# Reading an antibody interface with a glutaredoxin family protein

The target is a glutaredoxin family protein from a Deltaproteobacteria bacterium.

Target sequence: MMHAAPVLLYTRTGCPYCAAMRAELAARGVAVREVNLTEHPEAVAELLKVTRGRRIVPVVVGGGRIEIAPEGGSSF

Starting antibody Fv, numbered sequentially along each chain: VH: QVHLVQSGAEVKEPGSSVTVSCKASGGTLSNYPYSWVRQAPGQGLEWMGGILPVLGTATSAQRFQGRVTFTADESTTTVYMDLSSLRSDDTAVYYCARAMLDDNREKGTMTEVGFESWGQGTLVTVSS VL: EIVMTQSPATLSLSSGERATLSCRASRSIRKYLAWYQQKPGQAPRLLIYDASKRATGFSARFAGSGSGTEFTLTISSLQSEDSAIYYCQQLYYPNAYTFGQGTKVEIK

Co-folded model of the target and the binder:
């Protein structure tokens, strides 16, 4: 693999915590692939495996890293 | 509590590849992140990267990009590290570790806070 | 790239003394700092997480403190079984769960 995969950022439309996390990851220079659950409801099932059933965003997955709403989040 | 058991020591030639396995017993593989950490003789700990088996996503430290691959097999509860293009300075003990997750159900948050469970280590020696 | 710097390299003290170990991050890592204890021939053992929370199985003699860029591990009354190498690790920046180079604690 030529480089590490981007960090996955799970969001929903209208989530201020998601906007804040997006900005923080950008400020840290982290490449991000966003998965908006409003636009991609099919991704919810896999997200819930990561969150152990919690319906909250933002969720950051960095390959071998998990953060669930580390500064607070929005239900979905 | 999970118990992590790694594959045995290996002696390798420069330019070859090695695969180290790490079997998790007493738990589930898919709900936790797993990391790999190496330690050259007489040296400190070096994080190499890791994998989240539930999504099959992996990341590596920048210095190992292009040389290391992390994989997982849910059916055998085993994670793997493959390191290619071996050099003599890759001689080290390679550890697998499972993340400790700080689960705050009141806030609904969960974060990775360290590595609580470690394998016994696998010595990989690359001949000069 | 974040650098974790530990001091001193070696801390040689008598039993019963207070040991103070420092860990400095080159950028703020807030409180996302872990400490590990490693004895010869063993895997590391998680000692402190979130800068100040003690892991199960460690005596209250071990205390972690700090945030941002400056962190301290204190062993309030050094025992012979505390002789080990201690590592700090940051878990704030992705793709770089960097360890410090370690501090060796010895009993005279």
């Amino acid at each position: 693999m030529m480089h590490a995969a981007p960090v996955l950022l799970y969001t929903r439309t209208g989530c201020p915590y998601c906007a804040a996390m997006r900005a923080e990851l950008a400020a840290r220079g982290v490449a991000v692939r966003e998965v908006n659950l409003t636009e991609h409801p099919e991704a919810v099932a896999e997200l819930l495996k990561v969150t152990r059933g919690r319906r909250i965003v933002p969720v950051v997955v960095g390959g071998g890293r998990i953060e669930i709403a580390p500064e607070g989040g929005s239900s979905f | 509590q999970v118990h992590l058991v790694q594959s045995g020591a290996e002696v390798k030639e420069p330019g070859s590849s090695v695969t180290v396995s790490c079997k998790a017993s007493g738990g589930t593989l898919s709900n936790y992140p797993y990391s790999w950490v190496r330690q050259a003789p007489g040296q400190g700990l070096e994080w190499m990267g890791g994998i989240l088996p539930v999504l099959g996503t992996a990341t590596s430290a920048q210095r190992f990009q292009g040389r290391v691959t992390f994989t997982a097999d849910e059916s055998t509860t085993t994670v793997y590290m493959d390191l290619s293009s071996l050099r003599s300075d890759d001689t080290a003990v390679y550890y697998c570790a499972r993340a400790m997750l700080d689960d705050n159900r009141e806030k609904g948050t969960m974060t990775e806070v360290g590595f609580e469970s470690w394998g016994q280590g696998t010595l990989v020696t690359v001949s000069s | 790239e974040i650098v974790m710097t530990q001091s001193p390299a070696t801390l040689s003290l008598s039993s019963g003394e207070r040991a103070t170990l420092s860990c400095r991050a080159s950028r703020s890592i807030r409180k996302y700092l872990a400490w590990y204890q490693q004895k010869p021939g063993q895997a590391p053992r998680l000692l402190i997480y979130d800068a100040s929370k003690r892991a199960t199985g460690f005596s209250a003699r071990f205390a972690g403190s700090g945030s941002g860029t400056e962190f301290t591990l204190t062993i309030s009354s050094l025992q012979s079984e505390d002789s080990a190498i201690y590592y700090c690790q940051q878990l704030y920046y992705p793709n770089a769960y960097t360890f410090g180079q370690g501090t060796k604690v010895e009993i005279k």

All structures and binding outcomes here are computed predictions, not measurements.

## The heavy-chain loops and CDR-L3

Problem 1. Heavy-chain M110 rests against target R52 and I68, pairing backbones with I68. How does M110L look for binding?

Solution. Poor; predicted binding deteriorates. Leucine keeps these contacts, though heavy-chain T59 leaves target G63. Flexible, unbranched methionine may simply fit better.

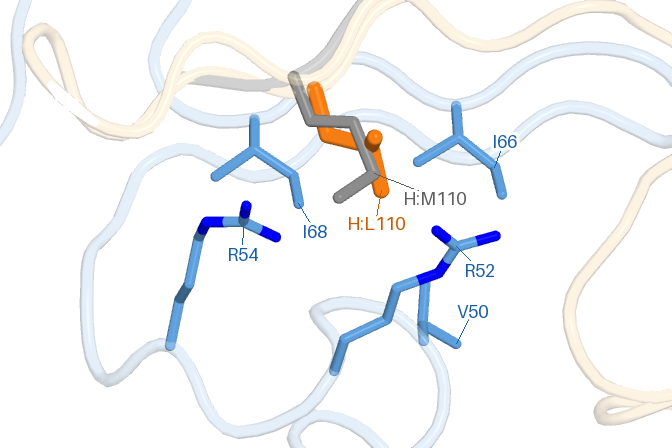
Heavy-chain M110L near target R52 and I68, with the old side chain gray, the new one orange and target residues blue. The close-ups each come from a single predicted structure, whose polar contacts are dashed; a bond that most other predictions lack is treated as absent in the text.

Problem 2. Heavy-chain L52 touches target V61 and I66 and bonds to G63's backbone, while heavy-chain T111 grazes I66, E67 and P70. Is L52Y+T111N likely to make the binder stickier?

Solution. No, it is predicted to be less sticky. The variant cannot be placed reliably, so contacts offer no explanation.

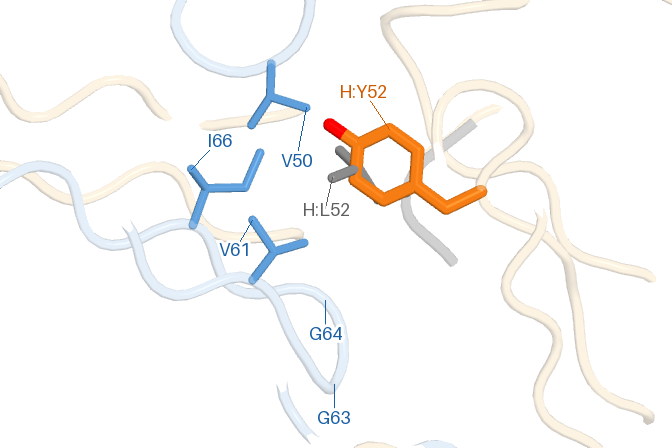
Heavy-chain L52Y near target V61, G63 and I66.

Problem 3. Heavy-chain P33 lies against target G64 and I66, and heavy-chain T57 hydrogen-bonds to G63's backbone. Where does P33V+T57R land relative to the parent, the best design so far?

Solution. On par in predicted binding, so the parent stays. Valine adds target R65, and arginine reaches P6 and L8. Lost heavy-chain contacts with target V61 and G63 may offset these gains.

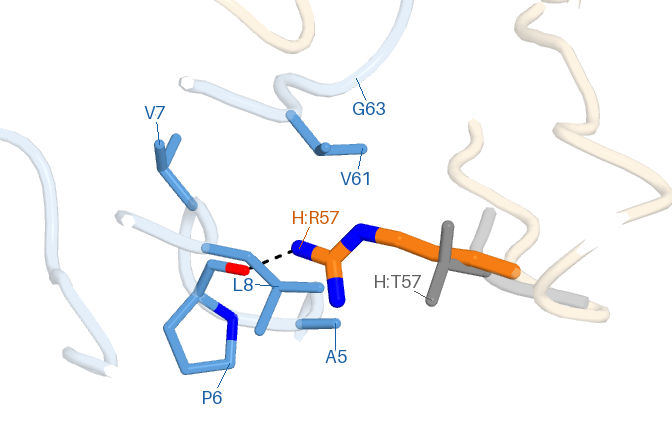
Heavy-chain T57R near target P6, L8 and G63.

Problem 4. The backbone of heavy-chain N31 bonds to target R52, and heavy-chain G108 skims R54, I56 and I68. Is the binder worse after N31W+G108N?

Solution. Yes, it is predicted to bind worse. Tryptophan leans on target R52 without the bond, and asparagine meets R54 and I56. The added bulk may shift the loops, since heavy-chain L52 loses target V61 and G63.

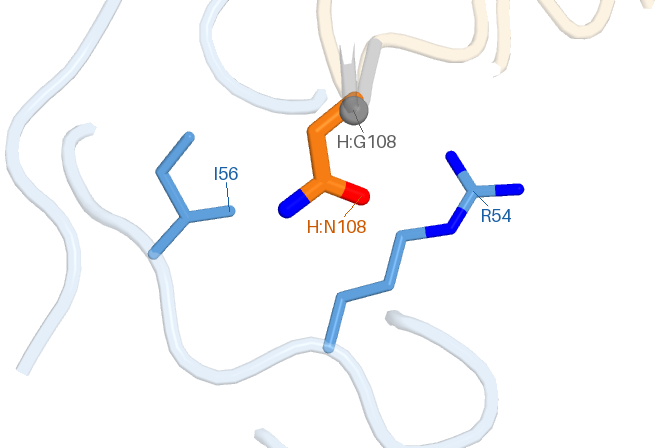
Heavy-chain G108N near target R54 and I56.

Problem 5. Heavy-chain M110 contacts target R52 and I68, and light-chain Y93 rests on target R28. How does M110I+Y93Q look?

Solution. Poor; computed binding falls. Isoleucine adds target R54 and glutamine bonds to R28's backbone, but light-chain R30 nears the like-charged R28. Repulsion or branching at position 110 could be responsible.

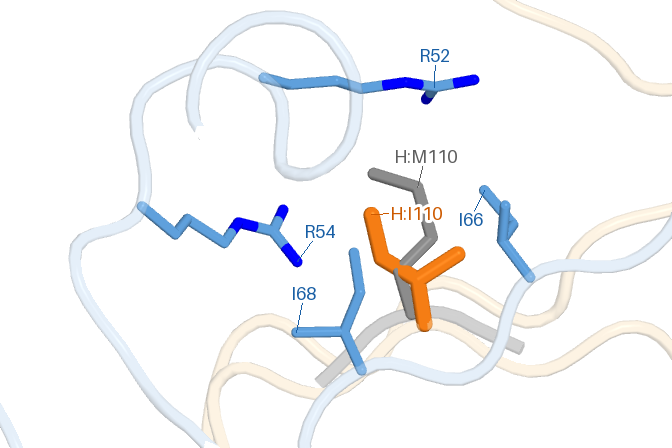
Heavy-chain M110I near target R52, R54 and I68.

Problem 6. Heavy-chain N31 holds target R52 through a backbone hydrogen bond. Is N31S likely to make the binder stickier?

Solution. No, predicted binding is about unchanged, and the starting design remains the parent. Serine also bonds to R52, which may make the exchange an even one.

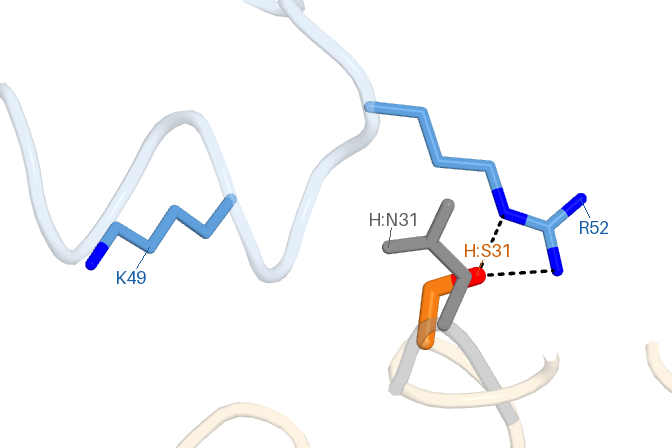
Heavy-chain N31S near target K49 and R52.

## CDR-H3 and CDR-H2

Problem 7. Heavy-chain T109 sits against target A69, while heavy-chain E112 only brushes G64, R65 and I66. Where does T109S+E112S land?

Solution. Far above the parent in predicted binding, and it becomes the new parent. S109 meets target P70. S112 settles against target R65 and hydrogen-bonds to I66's backbone through both side chain and backbone. Its small size plausibly lets the chains pair, though neither substitution is tested alone.

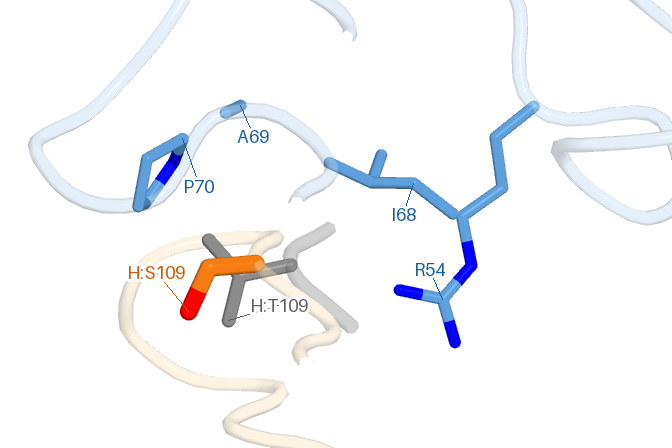
Heavy-chain T109S near target A69 and P70.

Problem 8. Heavy-chain A99 grazes target G64, and heavy-chain S109 touches P70. Is the binder worse after A99Y+S109M?

Solution. Yes, modelled binding is worse. Tyrosine reaches target G63, G64 and R65, and methionine covers A69 and P70. These added contacts do not explain the loss, although light-chain R30 approaching target R28 may contribute.

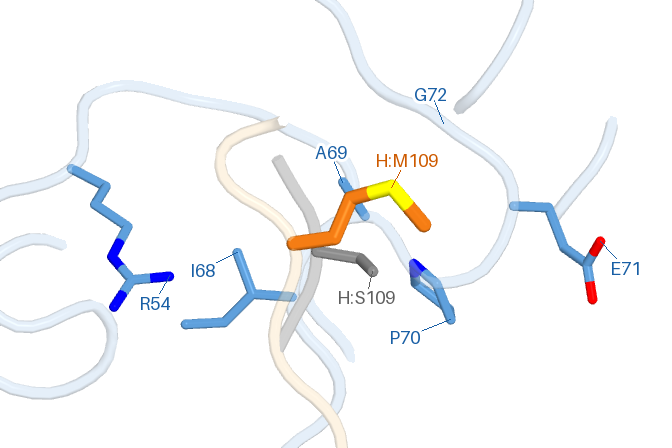
Heavy-chain S109M near target A69 and P70.

Problem 9. Heavy-chain G50 scarcely meets target G64, while heavy-chain L55 nestles against E46, V50 and V61. How does G50V+L55K look?

Solution. Very poor; predicted binding drops sharply. The new valine presses on target G64. Lysine forms a salt bridge with target E46 and touches L8 and V61, but loses V50. Placing a charge on this greasy patch, or crowding G64, may cost more than the bridge returns.

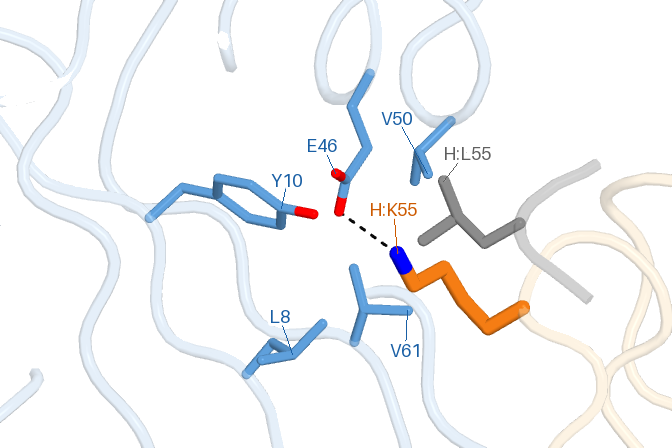
Heavy-chain L55K near target L8, E46, V50 and V61.

Problem 10. Heavy-chain L101 skims target R52 and I66, and heavy-chain S112 bonds to R65 and I66. Is L101W+S112Y likely to be stickier?

Solution. No, it is predicted to be far less sticky. Both aromatic residues make only glancing contact, and serine's hydrogen bonds vanish. Tyrosine is probably too large to allow backbone pairing, though tryptophan may share the blame.

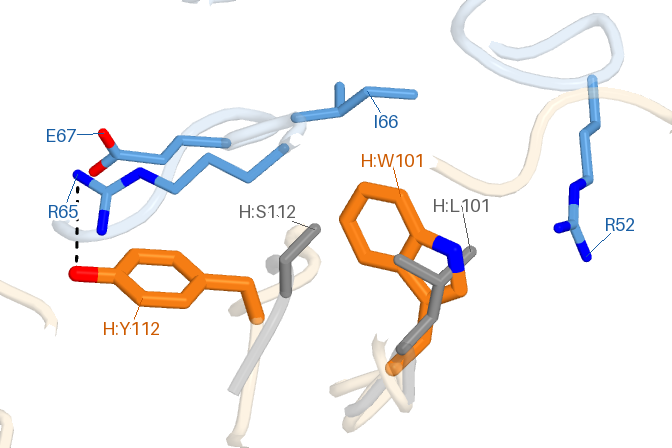
Heavy-chain L101W+S112Y near target R52, R65 and I66.

Problem 11. In this parent, heavy-chain T57 just reaches target L8 and V61. Where does T57M land?

Solution. Above the parent in predicted binding, and it is carried forward. Methionine lies across target V7, L8, V61 and G62. Its long nonpolar chain likely covers a hydrophobic surface for which threonine is too short and arginine too polar.

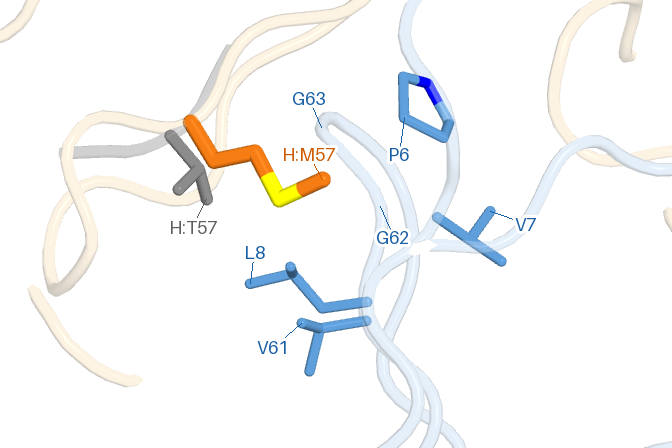
Heavy-chain T57M near target V7, L8, V61 and G62.

## The light-chain loops and CDR-H1

Problem 12. Light-chain Y97 contacts target G64 and R65, hydrogen-bonding to the latter. Is the binder worse after Y97L?

Solution. No, it is predicted to bind about the same, and the parent stays. Leucine keeps only G64, but light-chain Y32 and L91 and heavy-chain S112 gain contacts with target R65, perhaps compensating.

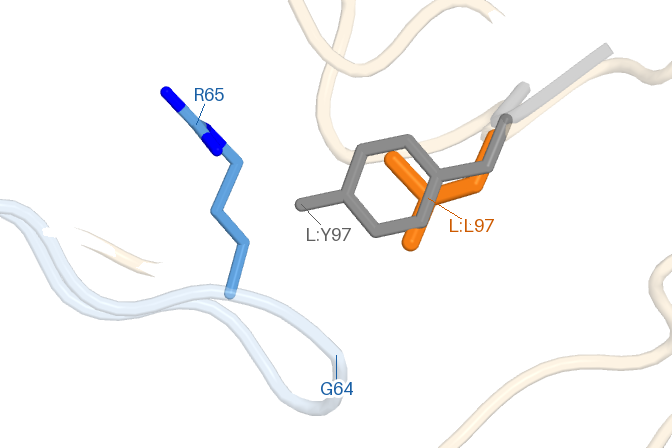
Light-chain Y97L near target G64 and R65.

Problem 13. The backbone of heavy-chain G108 bonds to target R54, and light-chain Y32 brushes target E71. Is G108S+Y32G likely to be stickier?

Solution. No, computed binding is about unchanged, so neither is kept. Serine only grazes target R54 and its surroundings, and glycine makes no lasting contact. The lost interactions seem to matter little.

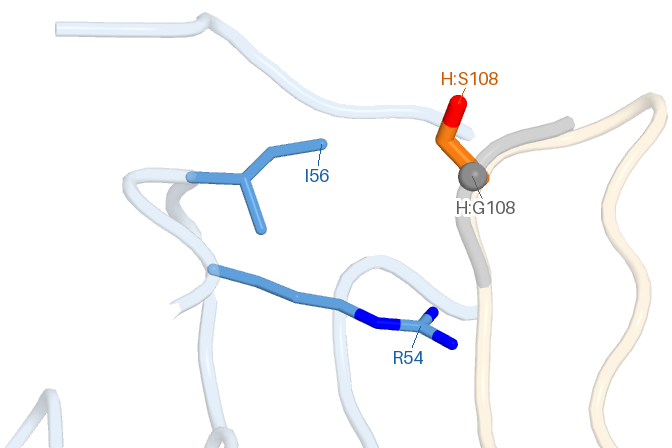
Heavy-chain G108S near target R54 and I56.

Problem 14. Heavy-chain N31 bonds to target K49 and R52, and heavy-chain P33 fits against G64, R65 and I66. Where does N31Q+P33H land?

Solution. Below the parent in predicted binding. Glutamine keeps R52 but loses K49, while histidine retains only G64. The larger side chains may unseat the loop.

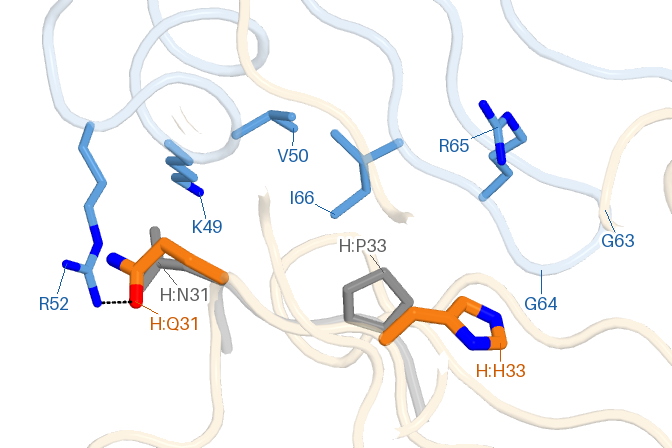
Heavy-chain N31Q+P33H near target K49, R52, G64 and I66.

Problem 15. Heavy-chain Y34 hardly reaches target G63, and light-chain Y93 leans on target R28. How does Y34V+Y93Q look?

Solution. Promising: predicted binding improves, and this becomes the parent. Valine still only grazes G63, while glutamine bonds to target R28's backbone and touches V30. Heavy-chain Q62 also picks up target M2 and H3. Glutamine may fit better, or valine may act indirectly. Y93Q also appears in the weaker variant of trial 5, so its own share is unclear.

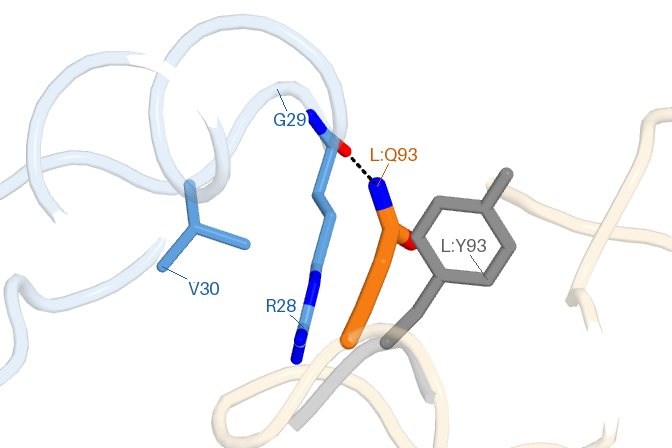
Light-chain Y93Q near target R28 and V30.

Problem 16. Heavy-chain P33 still rests on target G64, R65 and I66. Is the binder worse after P33Y?

Solution. Yes, it is predicted to bind worse. Tyrosine keeps those contacts and adds G62, but heavy-chain I51 and T59 lose their hydrogen bonds to target G63. The large ring likely displaces the neighbouring loop.

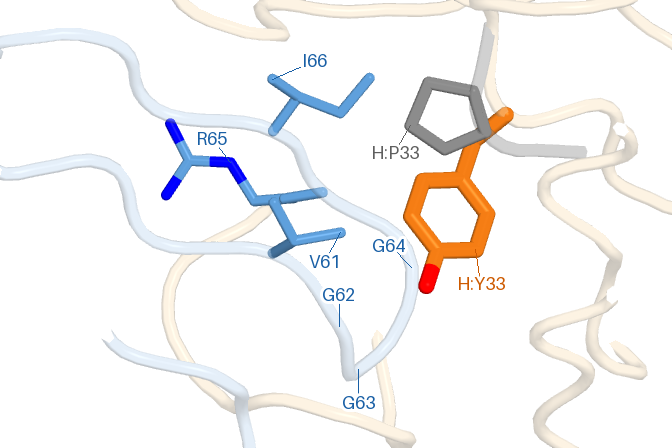
Heavy-chain P33Y near target G62, G64, R65 and I66.

## The whole interface

The best design carries heavy-chain Y34V+T57M+T109S+E112S and light-chain Y93Q. It is predicted to bind far better than the start, with a confidently modelled interface.

Final sequence: VH: QVHLVQSGAEVKEPGSSVTVSCKASGGTLSNYPVSWVRQAPGQGLEWMGGILPVLGMATSAQRFQGRVTFTADESTTTVYMDLSSLRSDDTAVYYCARAMLDDNREKGSMTSVGFESWGQGTLVTVSS VL: EIVMTQSPATLSLSSGERATLSCRASRSIRKYLAWYQQKPGQAPRLLIYDASKRATGFSARFAGSGSGTEFTLTISSLQSEDSAIYYCQQLYQPNAYTFGQGTKVEIK

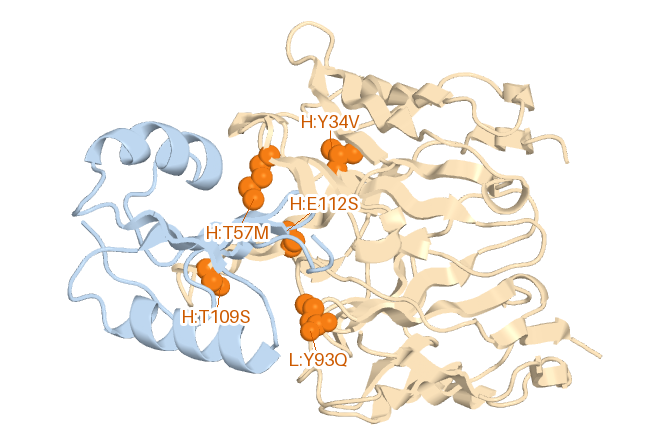
The final complex, with the target pale blue, the binder pale orange and side chains that differ from the start as orange spheres.

What does this target want? The predictions favor backbone pairing with target I66 and I68, supported by a small serine at heavy-chain 112 and an unbranched methionine at 110, with serine alongside at 109. They favor nonpolar side chains at heavy-chain 55 and 57, over target L8, V50 and V61, and a compact residue at heavy-chain 33. Glutamine at light-chain 93, bonding to target R28's backbone, is favored in company with heavy-chain V34.

The predictions argue against branching at heavy-chain 110 and aromatic rings at 33. On the evidence of paired substitutions only, they also disfavor bulk at heavy-chain 112 and lysine at 55. Extra contacts alone are a poor guide, especially when they come at the expense of hydrogen bonds to the target's backbone.